How does an antibody grip a surface that mixes negative charge with greasy side chains and exposed backbone? Burying such a surface strips water from its polar groups, which then need new partners. That is the problem posed by this site on an acyl carrier protein from an unclassified Streptomyces. All structures and outcomes here are computed predictions, and none comes from an assay.

The target sequence: MTVQEDQQVHPAQPAQTAVPVPPVQSVADVRVVEQQLCELFAEVLGLPDIDPQDSFFDLGGHSLLASRLVRSVSTRYGVKVPLRRFYEAPTAAAVAQHLHTA

The starting antibody Fv: VH: QVQLQESGPGLVKPSQTLSLSCTVSGGSINSRADVWSWIRQYPGKGLEWIGYIYYKGTTSYNPSLKSRITISQHTSENQFSLKLNSVTVADTAVYYCARYNPNGSDGGATTIWGQGTMVTVSS VL: QSVLTQPPSASGSPGQSVTISCTGTSSDIGLYDHVSWYQHHPGKAPKLIISEVSNRPSGVPDRFSGSKSGNTASLTVSGLQAEDEAEYYCSSGPSSKKYVFGGGTKLTVL

Backbone model:
């Protein structure tokens, strides 16, 4: 099922040297990204799963793991997540929201 | 301090169901980040993970055993259990329960094991 | 079947150092730091000696150390003592619906 965008205000520009995927701006896309981030958090933390609002640091995260996480997020999604911003809201939900608005 | 103790029959006949319990003391089975596992060791061989149960009853099982395994939490008894159906002599092993936590008392991941219980499958 | 490969045996004389390898996939070892090492003396429960690749729990002698390079984790036991004679297992998990063990290494102190 494809969720559609009426607001494709997106820089969908293959005219540069890279061909970025246009951002998808829908609730379903944010929730899909959120779930993907929960899986990444769990892999980084060594846990079977986590909930979107769980604090990375409450579940055994520390600064080295946080750096690995934000680097992995940046690689997978092509959007930089500043480490400072992650420390302010260290949850899969907050990172998903950041990726949605970046 | 959290301690784990396995209990169950030491002898089971082929084709029957092996049932084991792990009693947890000094902590709660219903904690947020604990992963509760069953692991076994064949005589003279290495360790084999059987499966785990996690908060909200989420389970994961070793694919080679998955069709025969059920792991359950029993919160009122502070226990979790293993059932292994249709056992054969190849299921003879020492069975351990274990608790993994990513944020243990030392600030790092930790695993605590029970003492183990020998289960023999024989006619 | 194990996805983590260890040598079946290792040996060293008292006072020497021995390193035991544990090789897996990138998802088991290379990408994440969820490698643990257990010491198992016959008749006793396994004991955690290294977690998260290199973390040594309280009460474990500092002659035990862990590291990794690529898809291979290593346990080094320096200053070998007679009580170090045991089976040693690596594991990875329990993340990503996996919890896997190496086949074990029997360490003999000569």
């Amino acid at each position: 099922m494809t969720v559609q965008e009426d607001q494709q205000v997106h820089p969908a520009q293959p005219a540069q040297t890279a061909v970025p995927v246009p951002p998808v701006q829908s609730v379903a896309d944010v929730r899909v990204v959120e779930q993907q981030l929960c899986e990444l958090f769990a892999e980084v933390l060594g846990l079977p799963d986590i909930d979107p609002q769980d604090s990375f640091f409450d579940l055994g995260g520390h600064s080295l793991l946080a750096s690995r996480l934000v680097r992995s997020v940046s690689t997978r999604y092509g959007v930089k997540v500043p480490l400072r911003r992650f420390y302010e809201a260290p949850t899969a939900a907050a990172v998903a929201q950041h990726l949605h608005t970046a | 301090q959290v301690q784990l103790q396995e209990s169950g029959p030491g002898l089971v006949k082929p084709s029957q169901t092996l049932s084991l319990s792990c009693t947890v003391s000094g902590g709660s089975i219903n904690s947020r980040a604990d992963v509760w596992s069953w692991i076994r060791q064949y005589p003279g061989k290495g360790l084999e993970w059987i499966g785990y149960i996690y908060y909200k009853g989420t389970t994961s099982y070793n694919p080679s055993l998955k069709s025969r395994i059920t792991i359950s939490q029993h919160t009122s008894e502070n226990q979790f259990s293993l059932k292994l159906n249709s056992v054969t002599v190849a299921d003879t092993a020492v069975y351990y329960c274990a608790r993994y936590n990513p944020n243990g008392s030392d600030g790092g991941a930790t695993t605590i094991w029970g003492q183990g219980t020998m289960v023999t499958v024989s006619s | 079947q194990s996805v983590l490969t260890q040598p079946p045996s290792a040996s060293g004389s008292p006072g020497q150092s021995v390193t035991i390898s544990c090789t897996g996939t990138s998802s088991d070892i290379g990408l994440y730091d969820h490698v643990s090492w257990y010491q198992h003396h016959p008749g006793k429960a396994p004991k955690l000696i290294i977690s998260e690749v290199s973390n040594r729990p309280s009460g474990v002698p500092d002659r035990f150390s862990g590291s990794k390079s690529g898809n291979t984790a290593s346990l080094t036991v320096s200053g070998l003592q007679a009580e170090d004679e045991a089976e040693y297992y690596c594991s990875s998990g329990p993340s990503s619906k996996k919890y896997v063990f190496g086949g074990g290494t029997k360490l003999t102190v000569l």

Numbering is sequential along each chain. Binder residues are labelled VH or VL, and all others belong to the target. Each design is compared with the baseline, the best design so far.

At the start, VH meets the target loop around Pro48 and reaches Leu59 and Gly60. VL meets the helical turn from Glu43 to Leu45, the adjoining Gly46, and Arg68.

Would VH Tyr52→Arg, in CDR-H2, make the binder better? Prediction: Probably not; it looks far worse. The tyrosine packs against Pro48, whereas the arginine variant has no reliable pose. A flexible, charged side chain is plausibly a poor partner for proline's nonpolar ring.

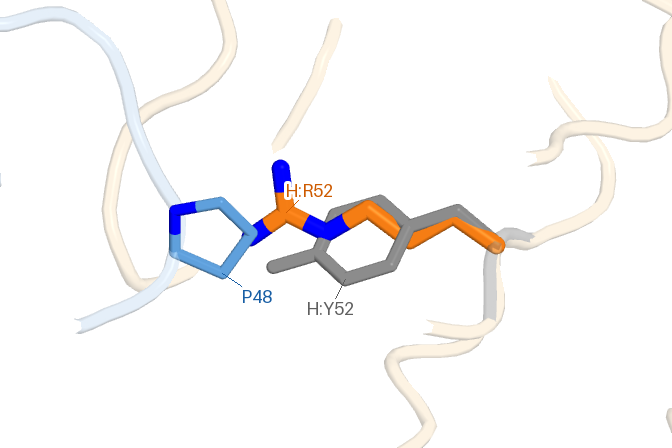
VH Tyr52→Arg beside Pro48, with the variant laid onto the earlier pose; old side chains are gray, new ones orange and target residues blue. Each close-up shows one of several predicted models, with close polar atoms joined by dashes; a bond that most other predictions lack is treated as absent in the text.

What's the likely effect of VH Tyr52→Ile with VH Asn103→Gln, in CDR-H3? Prediction: Likely a loss in binding. Isoleucine still meets Pro48 and glutamine still meets Gly60, but the pose shifts. Hydrogen bonds from VH Tyr54 to the Asp49 backbone and from VL His34 to the Val44 backbone disappear. Either mutation could be responsible.

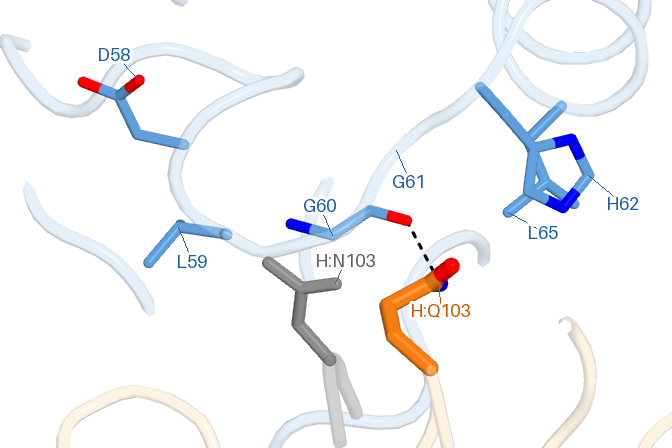
VH Asn103→Gln, with Asp58, Leu59, Gly60 and His62.

Is pairing VH Pro102→Ala with VH Gly108→Arg, both in CDR-H3, harmful or helpful? Prediction: Helpful, apparently. Alanine keeps proline's contact with Leu47 but gives up Leu59, while arginine makes a new contact with His62. VH Asn103 now packs against Leu59 and hydrogen-bonds to the Asp58 backbone, perhaps outweighing the bonds VL loses to Glu43. Both mutations enter the baseline.

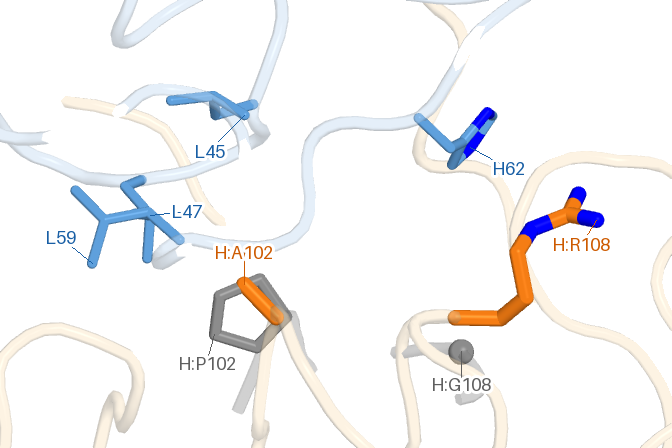
VH Pro102→Ala and VH Gly108→Arg, with Leu45, Leu47, Leu59 and His62.

How does VH Lys56→Arg, in CDR-H2, with VL Ser95→Asp, in CDR-L3, change binding? Prediction: It erodes binding. Arginine turns a marginal contact with Asp51 into a salt bridge, while aspartate, like serine, only brushes Leu47 and Pro48. Adding negative charge near an acidic target may cost more than the bridge returns.

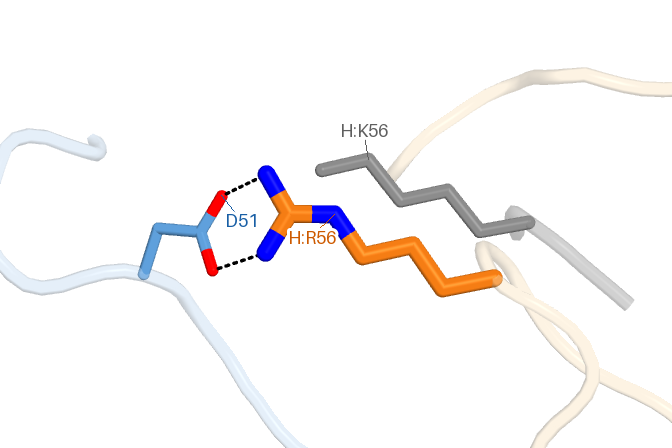
VH Lys56→Arg, with Asp51.

Might the variant with VH Asp34→Ser, in CDR-H1, and VL Gly93→Ser, in CDR-L3, bind more poorly? Prediction: No; it should bind better. VL Ser93 packs against Gly46, where glycine made no lasting contact, and VL Tyr32 regains its hold on Glu43 and Val44. Neither residue at VH position 34 steadily touches the target, though removing an acid may ease repulsion. This pair joins the baseline.

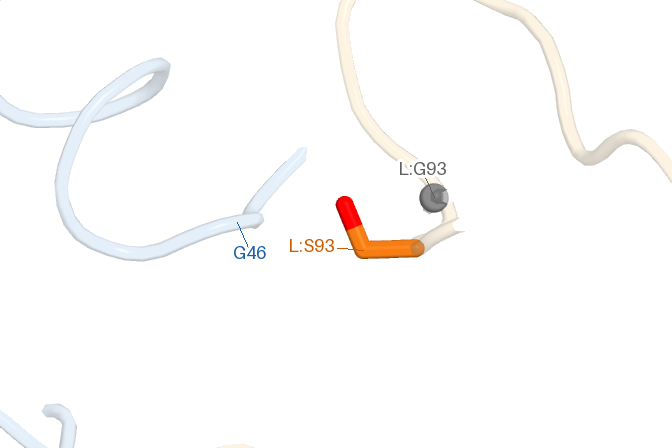
VL Gly93→Ser, with Gly46.

Would VH Asn103→His with VH Arg108→Leu make the binder better? Prediction: Probably not; it looks far worse. Histidine keeps the Gly60 contact but loses asparagine's packing against Asp58 and Leu59 and its backbone hydrogen bond. Leucine drops arginine's faint touch on His62, and the pose shifts. The asparagine seems the larger loss, although the two are not separated.

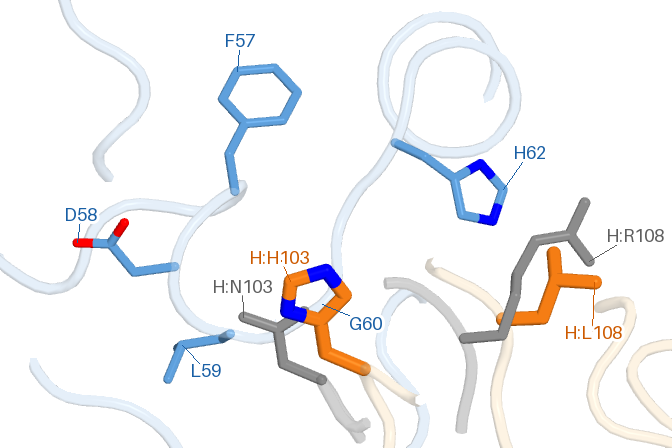
VH Asn103→His and VH Arg108→Leu, with Asp58, Leu59, Gly60 and His62.

What's the likely effect of VH Arg32→Trp, in CDR-H1, with VL Asp33→Trp, in CDR-L1? Prediction: Likely a loss in binding. The arginine forms salt bridges with Asp51 and Asp54, and the aspartate forms one with Arg68. The tryptophans pack against Asp54, Asp58, Leu59 and Arg68 in a shifted pose. Covering charges seems a poor substitute for pairing them.

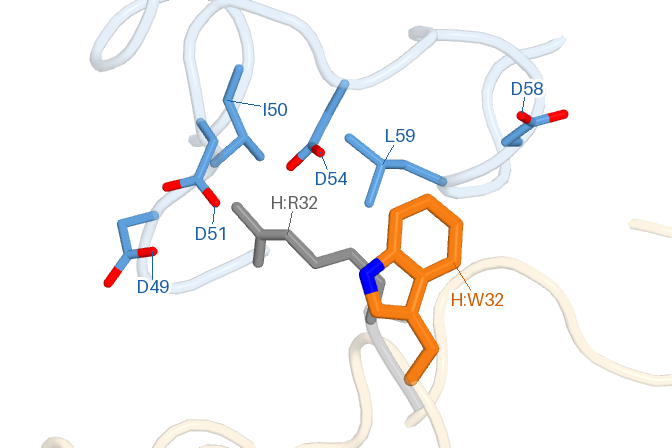
VH Arg32→Trp, with Asp51, Asp54, Asp58 and Leu59.

Is combining VH Ala33→Arg, in CDR-H1, with VL His34→Tyr, in CDR-L1, harmful or helpful? Prediction: Very harmful, apparently. Arginine keeps alanine's Leu59 contact and bonds to the Asp58 backbone, but VH Asn103 loses both as the pose shifts. Histidine bonds to the backbone of Glu43, Val44 and Gly46, whereas tyrosine reaches only that of Val44. Either larger side chain may crowd the fit.

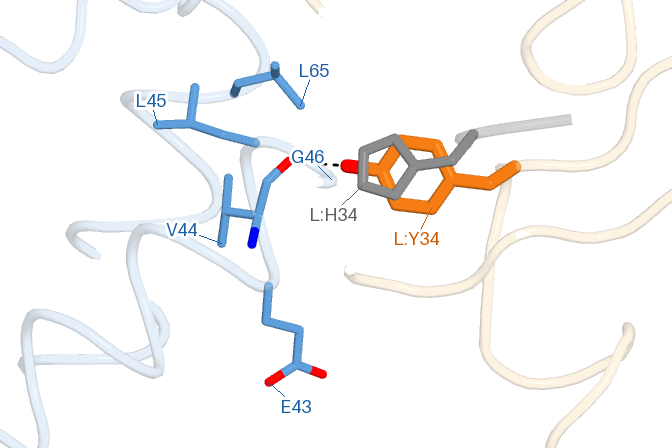
VL His34→Tyr, with Glu43, Val44, Leu45 and Gly46.

How does VH Tyr52→Phe with VL Ser95→Phe change binding? Prediction: It weakens binding. VH Phe52 preserves the packing against Pro48. VL Phe95, however, loses serine's contacts with Gly46 and Leu47, and VL Ser93 also leaves Gly46. This suggests a poor fit in CDR-L3, without clearing the missing tyrosine hydroxyl of blame.

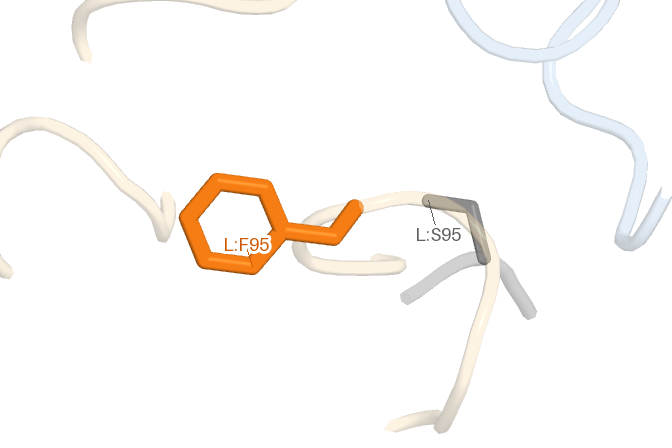
VL Ser95→Phe, with the old binder laid onto the new pose and no target residue near enough to draw.

Might the VL His34→Met variant bind more poorly? Prediction: Yes, poorer binding is expected. Methionine still packs against Leu45 and Gly46 and adds Leu65, but histidine's backbone hydrogen bonds vanish. Backbone carbonyls at a helix end often need a donor, and methionine's side chain has none. VL Lys68 also comes close to the target's like-charged Arg68.

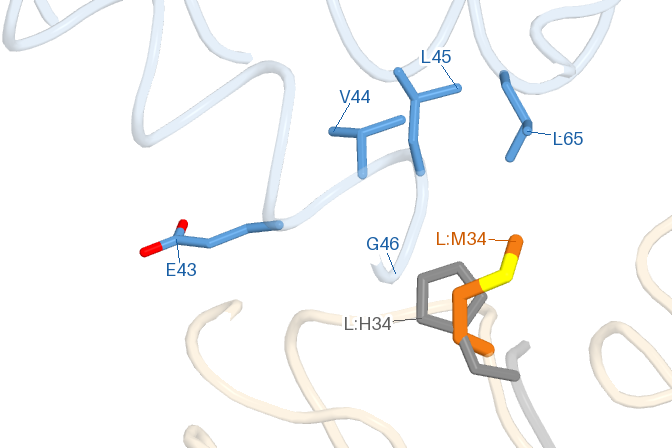
VL His34→Met, with Glu43, Val44, Leu45, Gly46 and Leu65.

Would VH Tyr54→Met, in CDR-H2, make the binder better? Prediction: Probably not; it looks far worse. Methionine retains contact with Pro48 and Asp49 but loses Leu47 and the hydrogen bond to the Asp49 backbone. Tyrosine probably suits this loop because it offers both a broad ring and a polar tip.

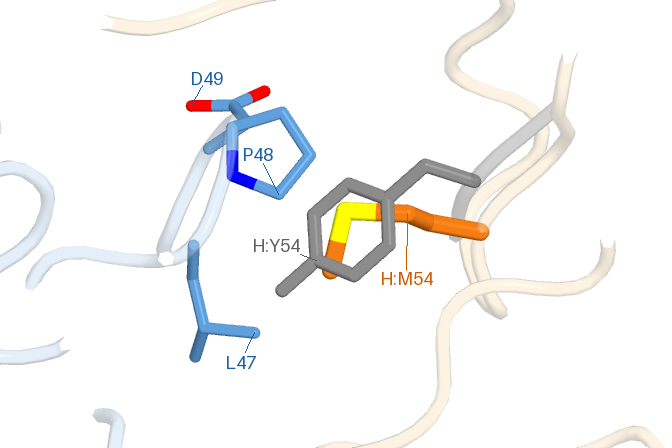
VH Tyr54→Met, with Leu47, Pro48 and Asp49.

What's the likely effect of VH Tyr55→Arg, in CDR-H2, with VH Arg108→Phe? Prediction: Likely no real change. Where tyrosine grazes Asp51, arginine forms salt bridges with Asp49, Asp51 and Asp54. Phenylalanine only skims His62, as its predecessor does, and VH Asn103 loses Leu59. The new bridges may barely repay the cost of shedding water, and the baseline stays.

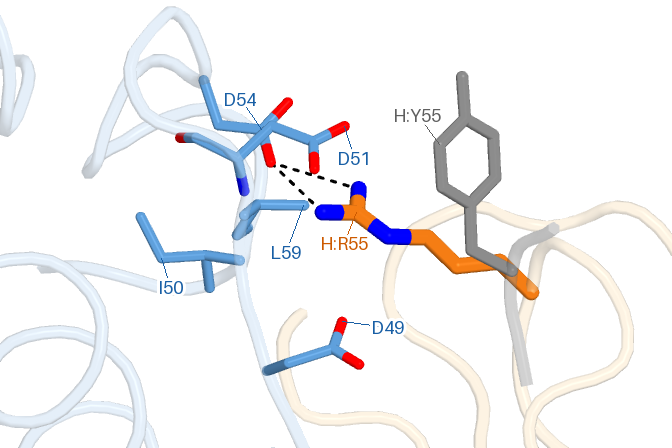
VH Tyr55→Arg, with Asp49, Asp51 and Asp54.

Is combining VL His34→Thr with VL Pro94→His, in CDR-L3, harmful or helpful? Prediction: Harmful, apparently. Threonine can donate a hydrogen bond but seems too short, only brushing the backbone that histidine holds. VL His94 loses proline's light contact with Gly46, Leu47 and Pro48. New bonds from VH Tyr100 to the Leu45 backbone and VH Arg108 to His62 apparently fail to compensate.

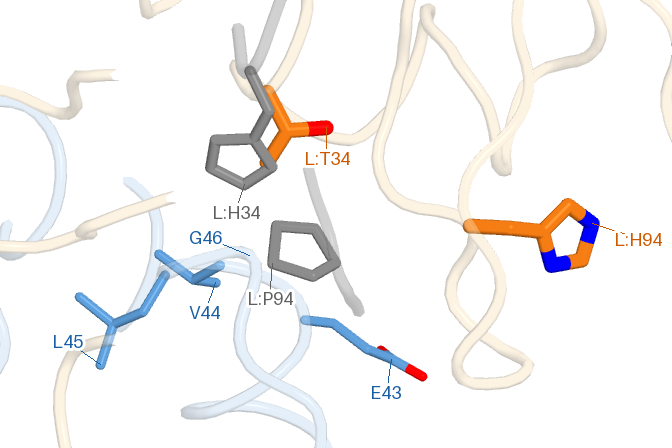
VL His34→Thr and VL Pro94→His, with Glu43, Val44, Leu45 and Gly46.

How does VH Ala33→Gly change binding? Prediction: It boosts binding. Alanine packs against Leu59, while glycine hardly touches Leu59 or Leu47, so local contacts do not explain the gain. Elsewhere, VH Lys56 gains a salt bridge with Asp49. Extra room or backbone freedom may help CDR-H1 settle. The glycine is carried into the baseline.

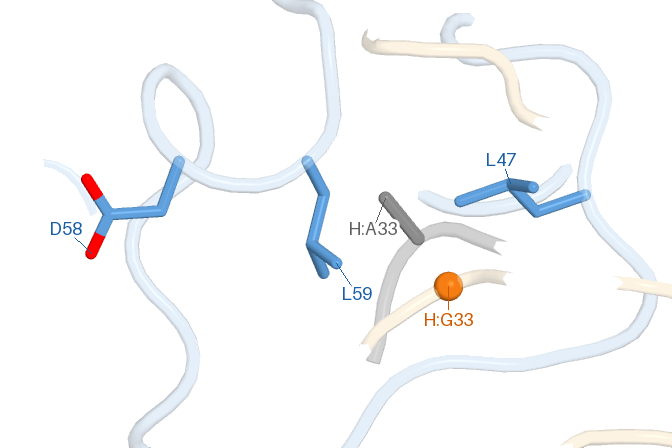
VH Ala33→Gly, with Leu47, Asp58 and Leu59.

Might the variant with VL Leu31→Tyr, in CDR-L1, and VL Ser93→Gly bind more poorly? Prediction: Yes, poorer binding is expected. VL position 31 bonds to Arg68 through its own backbone, so that link survives. Returning to glycine removes the packing against Gly46, which supports a role for the serine, though the tyrosine may also contribute to the loss.

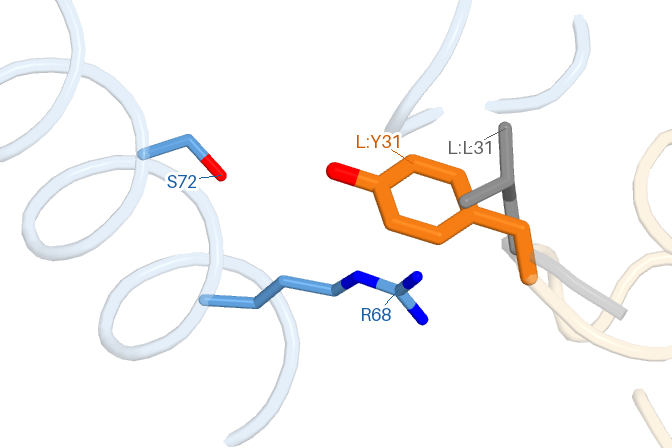
VL Leu31→Tyr, with Arg68 and Ser72.

Would VH Gly107→Trp, in CDR-H3, make the binder better? Prediction: Probably not; it looks far worse. Glycine lies lightly against Gly60 and His62, whereas tryptophan finds no stable contact. VH Asn103 also loses its hold on Asp58, Leu59 and Gly60, suggesting that the loop cannot take this bulk and keep its place.

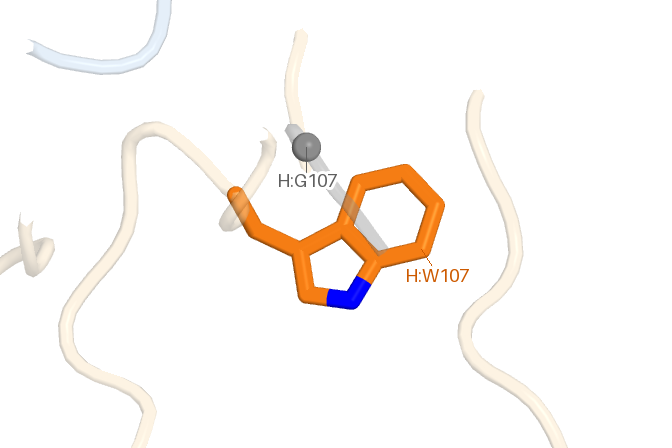
VH Gly107→Trp, with the old binder laid onto the new pose and no target residue near enough to draw.

What's the likely effect of VL Tyr32→Phe, in CDR-L1, with VL Ser95→Thr? Prediction: Likely no real change. Phenylalanine still packs against Glu43 and Val44 but loses the Glu43 hydrogen bond and the Arg68 contact. Threonine, like serine, only grazes Pro48. The ring may matter more than its hydroxyl here, and the baseline is unchanged.

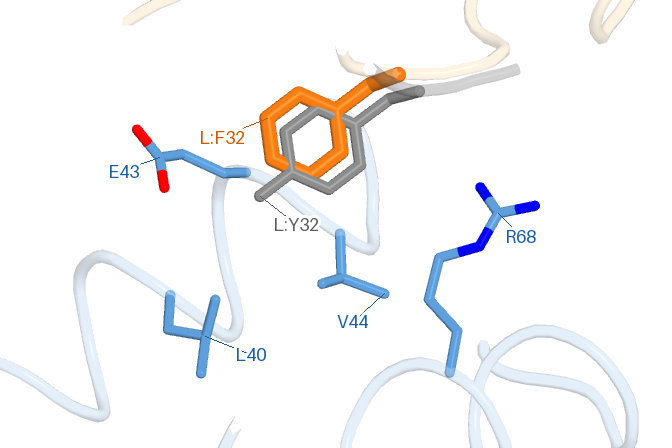
VL Tyr32→Phe, with Glu43, Val44 and Arg68.

The best design overall carries VH Ala33→Gly, Asp34→Ser, Pro102→Ala and Gly108→Arg, plus VL Gly93→Ser. It is predicted to bind far better than the start, with a confidently modelled interface.

Its sequence: VH: QVQLQESGPGLVKPSQTLSLSCTVSGGSINSRGSVWSWIRQYPGKGLEWIGYIYYKGTTSYNPSLKSRITISQHTSENQFSLKLNSVTVADTAVYYCARYNANGSDGRATTIWGQGTMVTVSS VL: QSVLTQPPSASGSPGQSVTISCTGTSSDIGLYDHVSWYQHHPGKAPKLIISEVSNRPSGVPDRFSGSKSGNTASLTVSGLQAEDEAEYYCSSSPSSKKYVFGGGTKLTVL

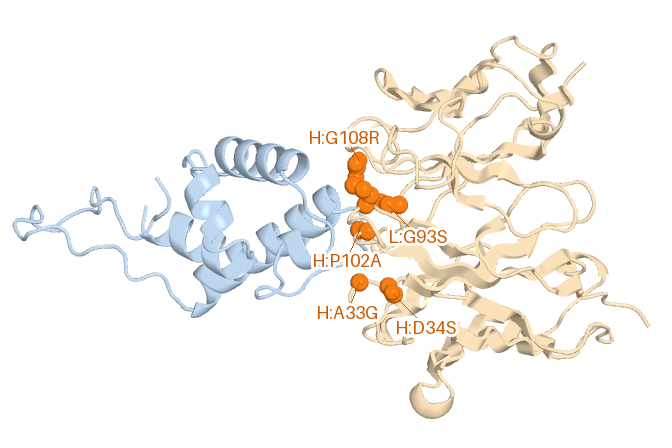
The whole final complex, with the target pale blue, the binder pale orange and side chains that differ from the start as orange spheres.

So what does this target want? The predictions favor side chains that reach its exposed backbone: VL His34 at Glu43, Val44 and Gly46, VH Tyr54 at Asp49, and VH Asn103 at Asp58. They favor aromatic rings for packing, with VH Tyr52 against Pro48 and VL Tyr32 against Glu43 and Val44. Positive charges at VH Arg32 and VH Lys56 meet the aspartates, although further salt bridges bring no evident gain.

Around these anchors, the predictions favor small residues: glycine at VH 33 and 107, alanine at VH 102, serine at VL 93, and serine or threonine at VL 95. They argue against adding bulk at those positions, placing arginine against Pro48, or trading backbone hydrogen bonds and paired charges for packing alone.